Scientist: How does the starting design sit on its target? It is a nanobody against a Spo0E like sporulation regulatory protein from the Rhizobium/Agrobacterium group.

Target: MNPPAPRDTAPTPVAVTQHVELLRQEIEELLDSKFRAYGSANLNAAEVARLDSEIERLNAIIARYRTLGLLG

Starting nanobody: EVQLVESGGGLVQAGGSLRLSCVASGISLRRRYMAWYRQPPGNERDWVATISDNRIFYADSVKGRFTVSRDNAKNTLYLQMNSLEPEDTATYYCWDNYDNIWGQGTLVTVSS

The two are predicted to dock like this:
């Protein structure tokens, strides 16, 4: 069994919780921008695609915390 | 288990009204970022309306006719649909962003 990694590679539960809260807040702001764009007369498909890509990137960070068992 | 269950769909005449309900179990809907979508027969799922803690957005095609709201005491999301048109015929779904949960849908049929 290999020795455990240094403690700086295992973030604390508080640090993960705070980071996830910030990520979820940012995701909601991006969603606001997306749905506001859908509600306008001049939908910009490139802007919506850019917002979707950013939302996916942030959700992937949260998903990695879940995969590592750090969300709970 | 976490579930969203829609109800209130049915057959209605053009110009009529319906109120859809989305009841949550296993989670609290309080302040959650949620939306209504609809899927017309043979078509893709379309966005209808979004509600968060203090922001509400509507698709252009439903502005002024539909109102989304939330009752935290009943853990229920509502969609009030007025001045219904045949083009509003669809299965309506509620969606929770936080856990990416969809309901099973409720069918609304608007006849002329």
């Amino acid at each position: 069994m290999n020795p455990p990694a240094p403690r700086d590679t295992a973030p604390t539960p508080v640090a993960v919780t705070q980071h996830v809260e910030l990520l979820r807040q940012e995701i909601e702001e991006l969603l606001d921008s997306k749905f506001r764009a859908y509600g306008s007369a001049n939908l910009n498909a490139a802007e919506v695609a850019r917002l979707d890509s950013e939302i996916e990137r942030l959700n992937a960070i949260i998903a990695r915390y879940r995969t590592l068992g750090l969300l709970g | 288990e976490v579930q969203l269950v829609e109800s209130g769909g049915g057959l209605v005449q053009a110009g009529g009204s319906l109120r859809l309900s989305c009841v949550a179990s296993g989670i609290s809907l309080r302040r959650r970022y949620m939306a209504w979508y609809r899927q017309p027969p043979g078509n893709e799922r379309d966005w209808v309306a979004t509600i968060s803690d203090n922001r509400i957005f509507y698709a252009d095609s439903v502005k002024g006719r539909f109102t989304v709201s939330r009752d935290n005491a009943k853990n229920t999301l509502y969609l009030q649909m007025n001045s219904l048109e045949p083009e509003d015929t669809a299965t309506y779904y509620c969606w929770d962003n936080y856990d990416n949960i969809w309901g099973q849908g409720t069918l609304v049929t608007v006849s002329s």

Colleague: It lies against a helical surface. With each chain numbered sequentially, the binder's Y33 in CDR1 rests on the target's E28, L31 and F35 and hydrogen-bonds to D32. In CDR2, T50 meets F35, R55 forms a salt bridge with D32, and F57 covers D32, F35 and R36. From the framework, W47 touches F35 and Y38, and K63 hydrogen-bonds to G39's backbone. In CDR3, N97 meets L31 and Y98 meets R24. All structures and binding effects here are computed, not measured.

Scientist: What does R55F do to the binder?

Colleague: It brings a large predicted loss. Arginine pairs with the target's acidic D32, while the variant has no reliable placement. Phenylalanine cannot make that salt bridge, which probably explains the drop.

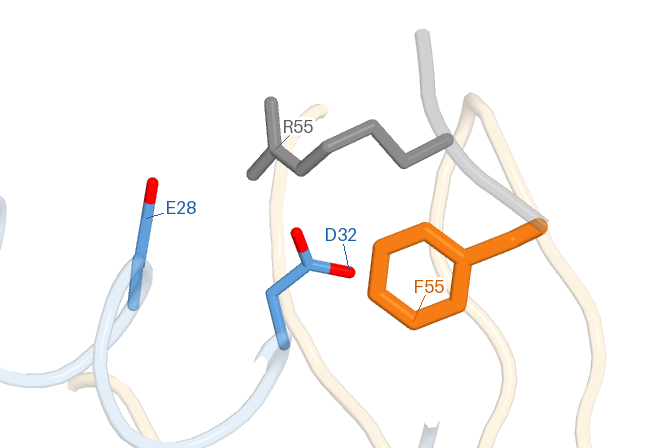
R55F near the target's E28 and D32, with the old side chain gray, the new one orange and target residues blue. These views use one predicted model apiece and draw its polar contacts as dashes; the text goes by what most predictions agree on, which may be fewer bonds.

Scientist: And Y33Q together with N97F?

Colleague: The pair is predicted to weaken binding greatly, with no trustworthy pose. Glutamine lacks the ring that covers the target's L31 and F35, and phenylalanine may crowd L31 where asparagine fits. Either edit could be responsible.

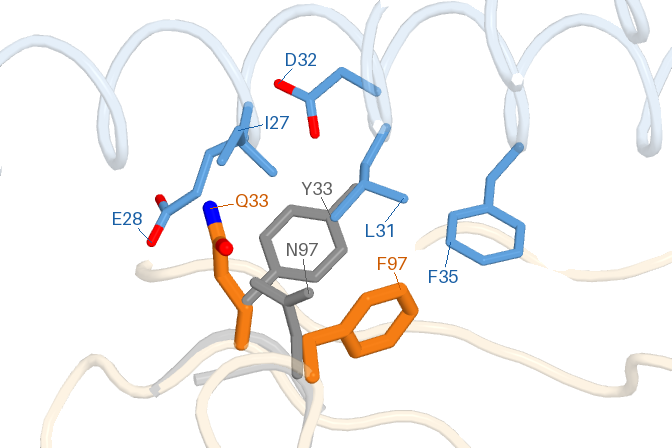
Y33Q and N97F laid onto the earlier pose, with the target's I27, E28, L31, D32 and F35.

Scientist: What about Y58D in CDR2?

Colleague: That is a predicted loss. Tyrosine only grazes the target's G39, and aspartate makes no lasting contact. The binder's R55 also stops packing against D32, so the effect may be indirect.

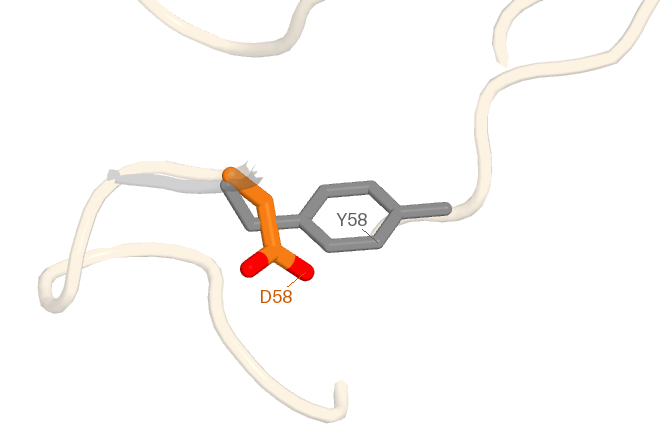
Y58D, with the old binder laid onto the new pose and no target residue close enough to draw.

Scientist: Suppose the binder gets Y33K?

Colleague: The predicted loss is large, and the binder finds no convincing position. Lysine could in principle pair with the target's E28 or D32, but charge apparently cannot replace tyrosine's broad ring and hydrogen-bonding hydroxyl.

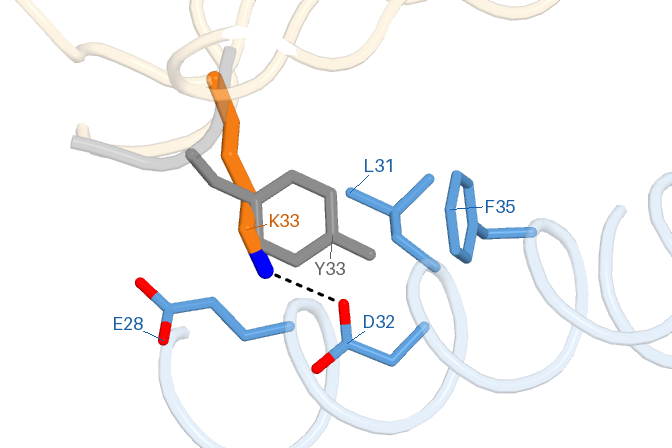
Y33K beside the target's E28, L31, D32 and F35.

Scientist: How does Y98R in CDR3 fare?

Colleague: It is predicted to strengthen binding, and this variant becomes the parent sequence, the base for further edits. Both side chains lie against the target's R24, but the edit loses a backbone hydrogen bond to it and brings two positive charges together. These contacts don't explain the gain.

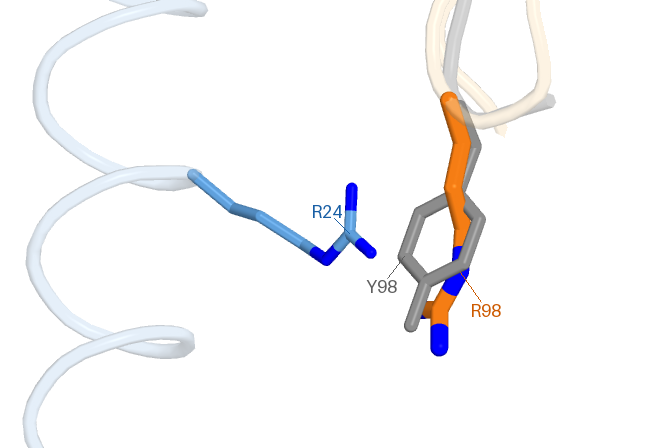
Y98R next to the target's R24.

Scientist: What happens with F57V?

Colleague: A large predicted loss follows, with no dependable pose. Phenylalanine spans the target's D32, F35 and R36. Valine is also hydrophobic, but probably too short to cover that stretch of helix.

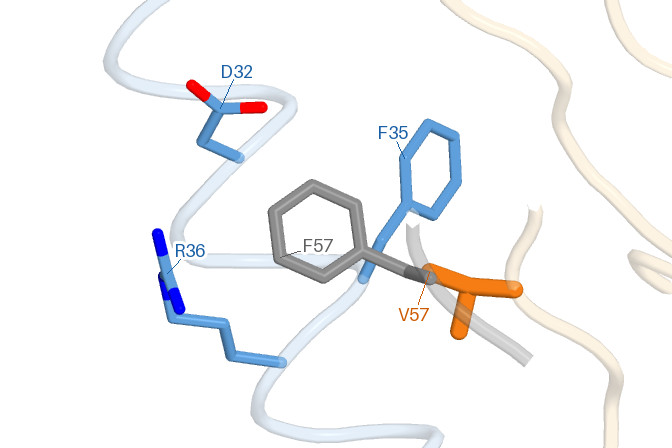
F57V with the target's D32, F35 and R36.

Scientist: And T50A combined with N100Q?

Colleague: Together they give a predicted gain, and both join the parent sequence. Alanine keeps threonine's contact with the target's F35, so a methyl group seems sufficient there. In CDR3, glutamine brushes the target's N59, where asparagine had no steady partner. The binder's R98 also gains a backbone hydrogen bond to R24. Neither edit can be credited alone.

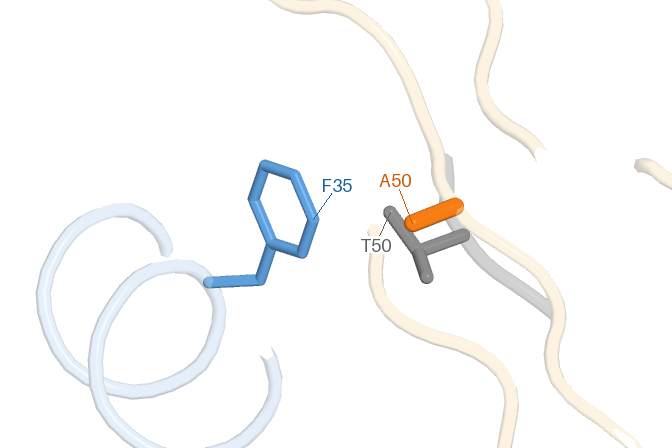
T50A against the target's F35.

Scientist: What does F57G do?

Colleague: It is predicted to weaken binding sharply, leaving the pose uncertain. Glycine removes the whole side chain that lay over the target's D32, F35 and R36, and may also loosen CDR2.

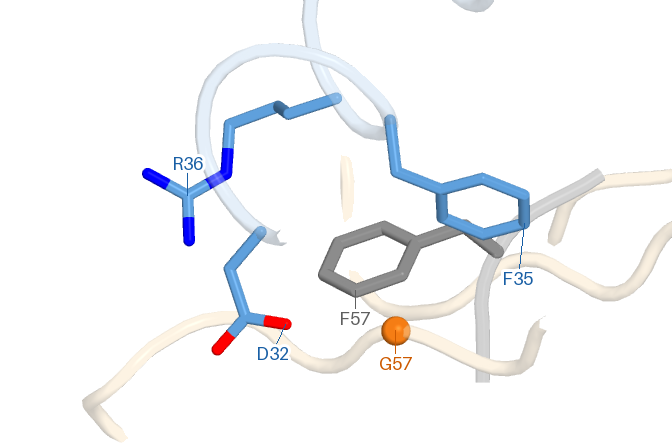
F57G facing the target's D32, F35 and R36.

Scientist: How about N97V?

Colleague: That edit gives a large predicted loss. Asparagine rests against the target's L31, and the variant has no reliable placement. A hydrophobic valine might seem a natural partner for leucine, so this contact doesn't explain the result. Asparagine may help shape CDR3.

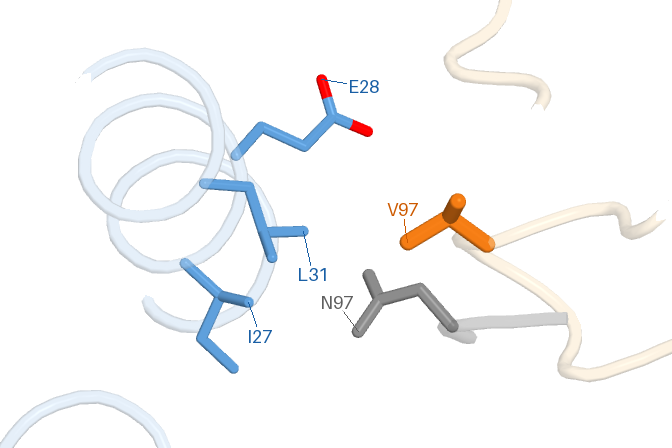
N97V near the target's I27, E28 and L31.

Scientist: And F57I?

Colleague: It is a predicted loss, though milder than with valine or glycine. Isoleucine keeps the target's R36 but loses D32 and F35. The binder's Y33, Y37 and W47 pick up packing, while K63 and R98 lose their hydrogen bonds to the target. A branched chain seems only a partial substitute for a flat ring.

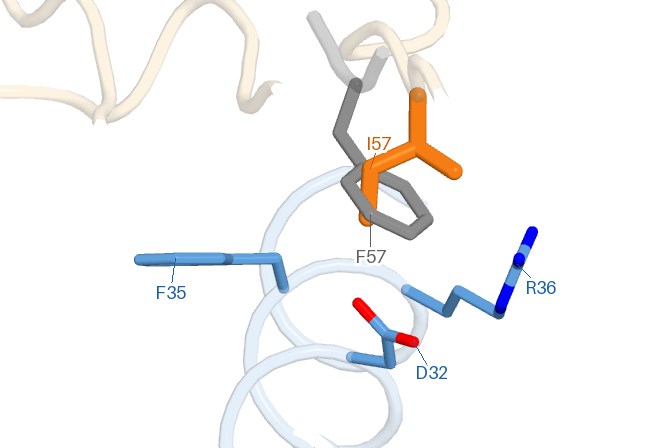
F57I alongside the target's D32, F35 and R36.

Scientist: What comes of L29I with F57Y?

Colleague: Predicted binding is essentially unchanged, and the parent sequence stays. Position 29 in CDR1 has no steady target contact with either residue. Tyrosine preserves phenylalanine's contacts and adds a hydrogen bond to the target's D32, against which the binder's Y33 now packs too. The aromatic swap looks tolerated, but the added contacts bring the pair no net benefit.

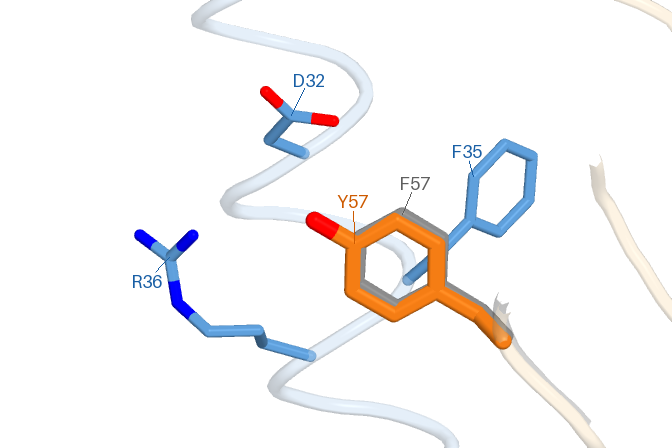
F57Y with the target's D32, F35 and R36.

Scientist: And F57N with Q100N?

Colleague: This variant shows a large predicted loss. N57 only skims the target's D32 and R36 and loses F35, while N100 gives up the light touch on N59. The binder's D60 now meets G39, but K63 and R98 lose their hydrogen bonds. Losing the ring is a plausible cause, although the edits aren't separated.

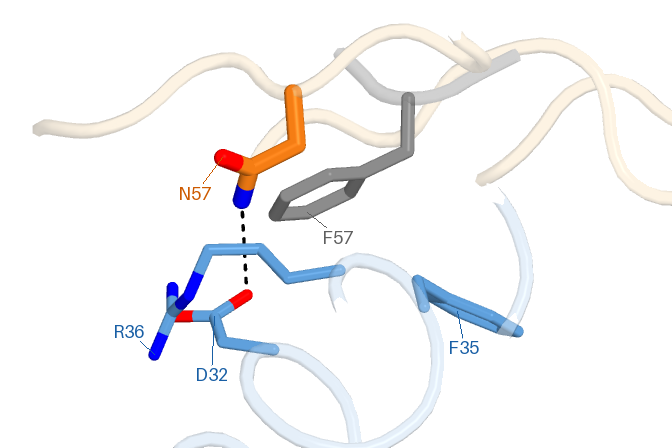
F57N near the target's D32, F35 and R36.

Scientist: What about Y33V plus D99S?

Colleague: They are predicted to weaken binding greatly, and the binder sits differently. Valine still touches the target's L31 and F35, but loses E28 and the hydrogen bonds to D32. In CDR3, serine drops aspartate's faint contact with the target's R66. Hydrophobic contact alone may be insufficient at position 33, though D99S could contribute.

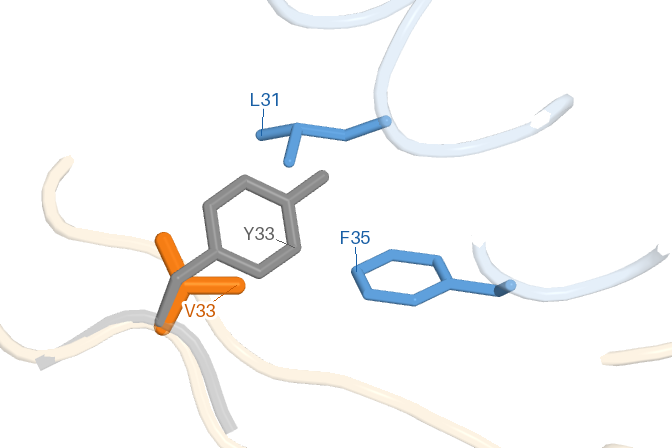
Y33V, with the old binder laid onto the new pose, beside the target's L31 and F35.

Scientist: What does R30D do in CDR1?

Colleague: It leaves predicted binding about the same and isn't carried forward. Neither side chain has a lasting contact with the target, which probably explains why reversing the charge matters so little.

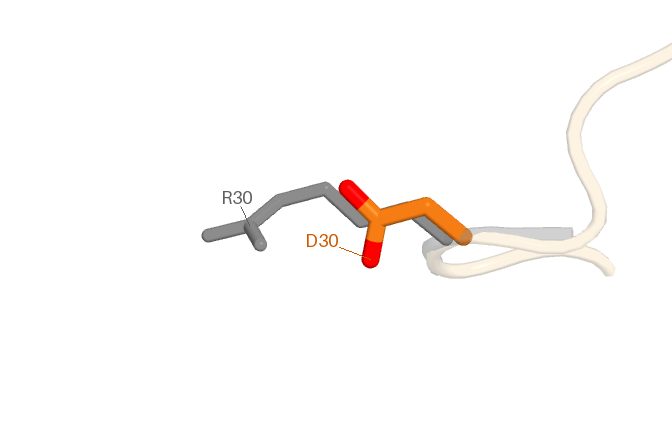
R30D, with no target residue close enough to draw.

Scientist: And Y33R with Q100S?

Colleague: The result is a large predicted loss, with no credible pose. Arginine might suit the target's acidic E28 and D32, but is probably a poor replacement for a ring over L31 and F35. Serine is also shorter than the glutamine that brushes N59. The pair can't assign blame, though it echoes Y33K.

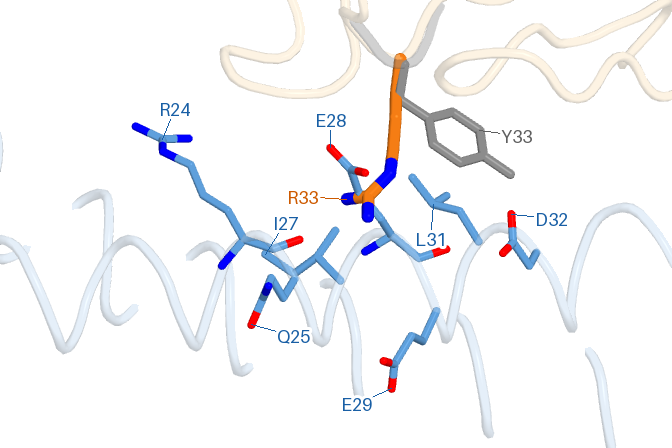
Y33R laid onto the earlier pose, with target residues including E28, L31 and D32.

Scientist: How does R55G with W95Q fare?

Colleague: Binding is predicted to weaken severely, and no pose is dependable. In the parent sequence, R55 pairs with the target's D32 despite the like-charged R36 nearby, and W95 in CDR3 rests on L31. The edits remove both a charge and a large hydrophobic ring, and either could matter.

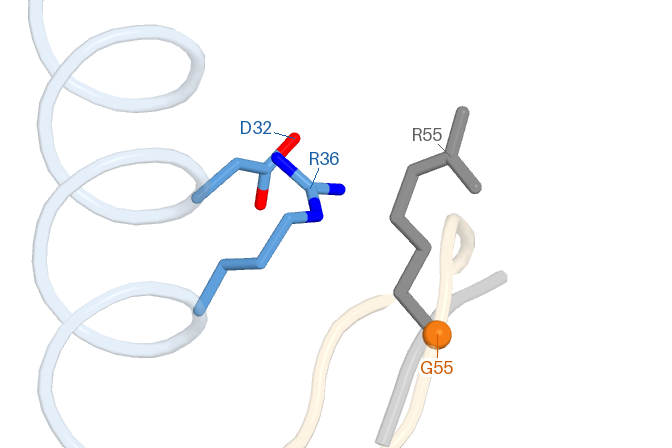
R55G laid onto the earlier pose, with the target's D32 and R36.

Scientist: Which design comes out best overall?

Colleague: The one carrying T50A, Y98R and N100Q. It shows a large predicted gain over the start, with moderate confidence in the modelled interface.

Final nanobody: EVQLVESGGGLVQAGGSLRLSCVASGISLRRRYMAWYRQPPGNERDWVAAISDNRIFYADSVKGRFTVSRDNAKNTLYLQMNSLEPEDTATYYCWDNRDQIWGQGTLVTVSS

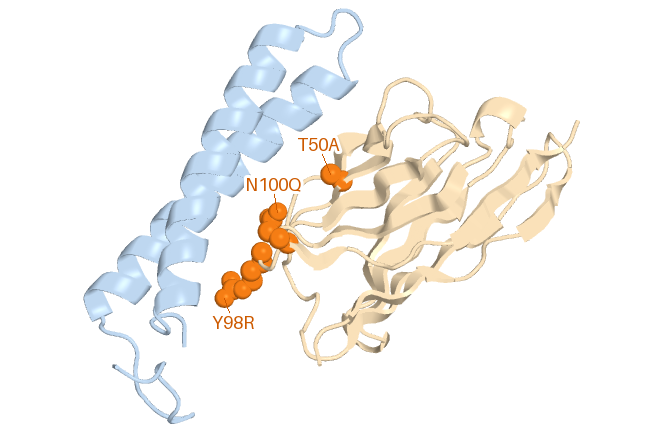
The final complex, with the target pale blue, the binder pale orange and side chains that differ from the start as orange spheres.

Scientist: So what does this target want from a binder?

Colleague: The predictions favor aromatic cover over the target's L31 and F35, with polar partners for D32. On the binder, that means tyrosine at 33, phenylalanine or perhaps tyrosine at 57, and arginine at 55 for the salt bridge. They also favor keeping N97 and Y58, for less clear reasons. W47, W95 and K63 add contacts, but their individual worth is untested. Arginine is preferred to tyrosine at 98, and a small alanine at 50 is favored in combination with glutamine at 100.

Positions 29 and 30 look tolerant. The predictions argue against replacing the rings at 33 and 57 with non-aromatic side chains, removing the charge at 55, or putting a hydrophobic residue at 97 just because it faces a leucine.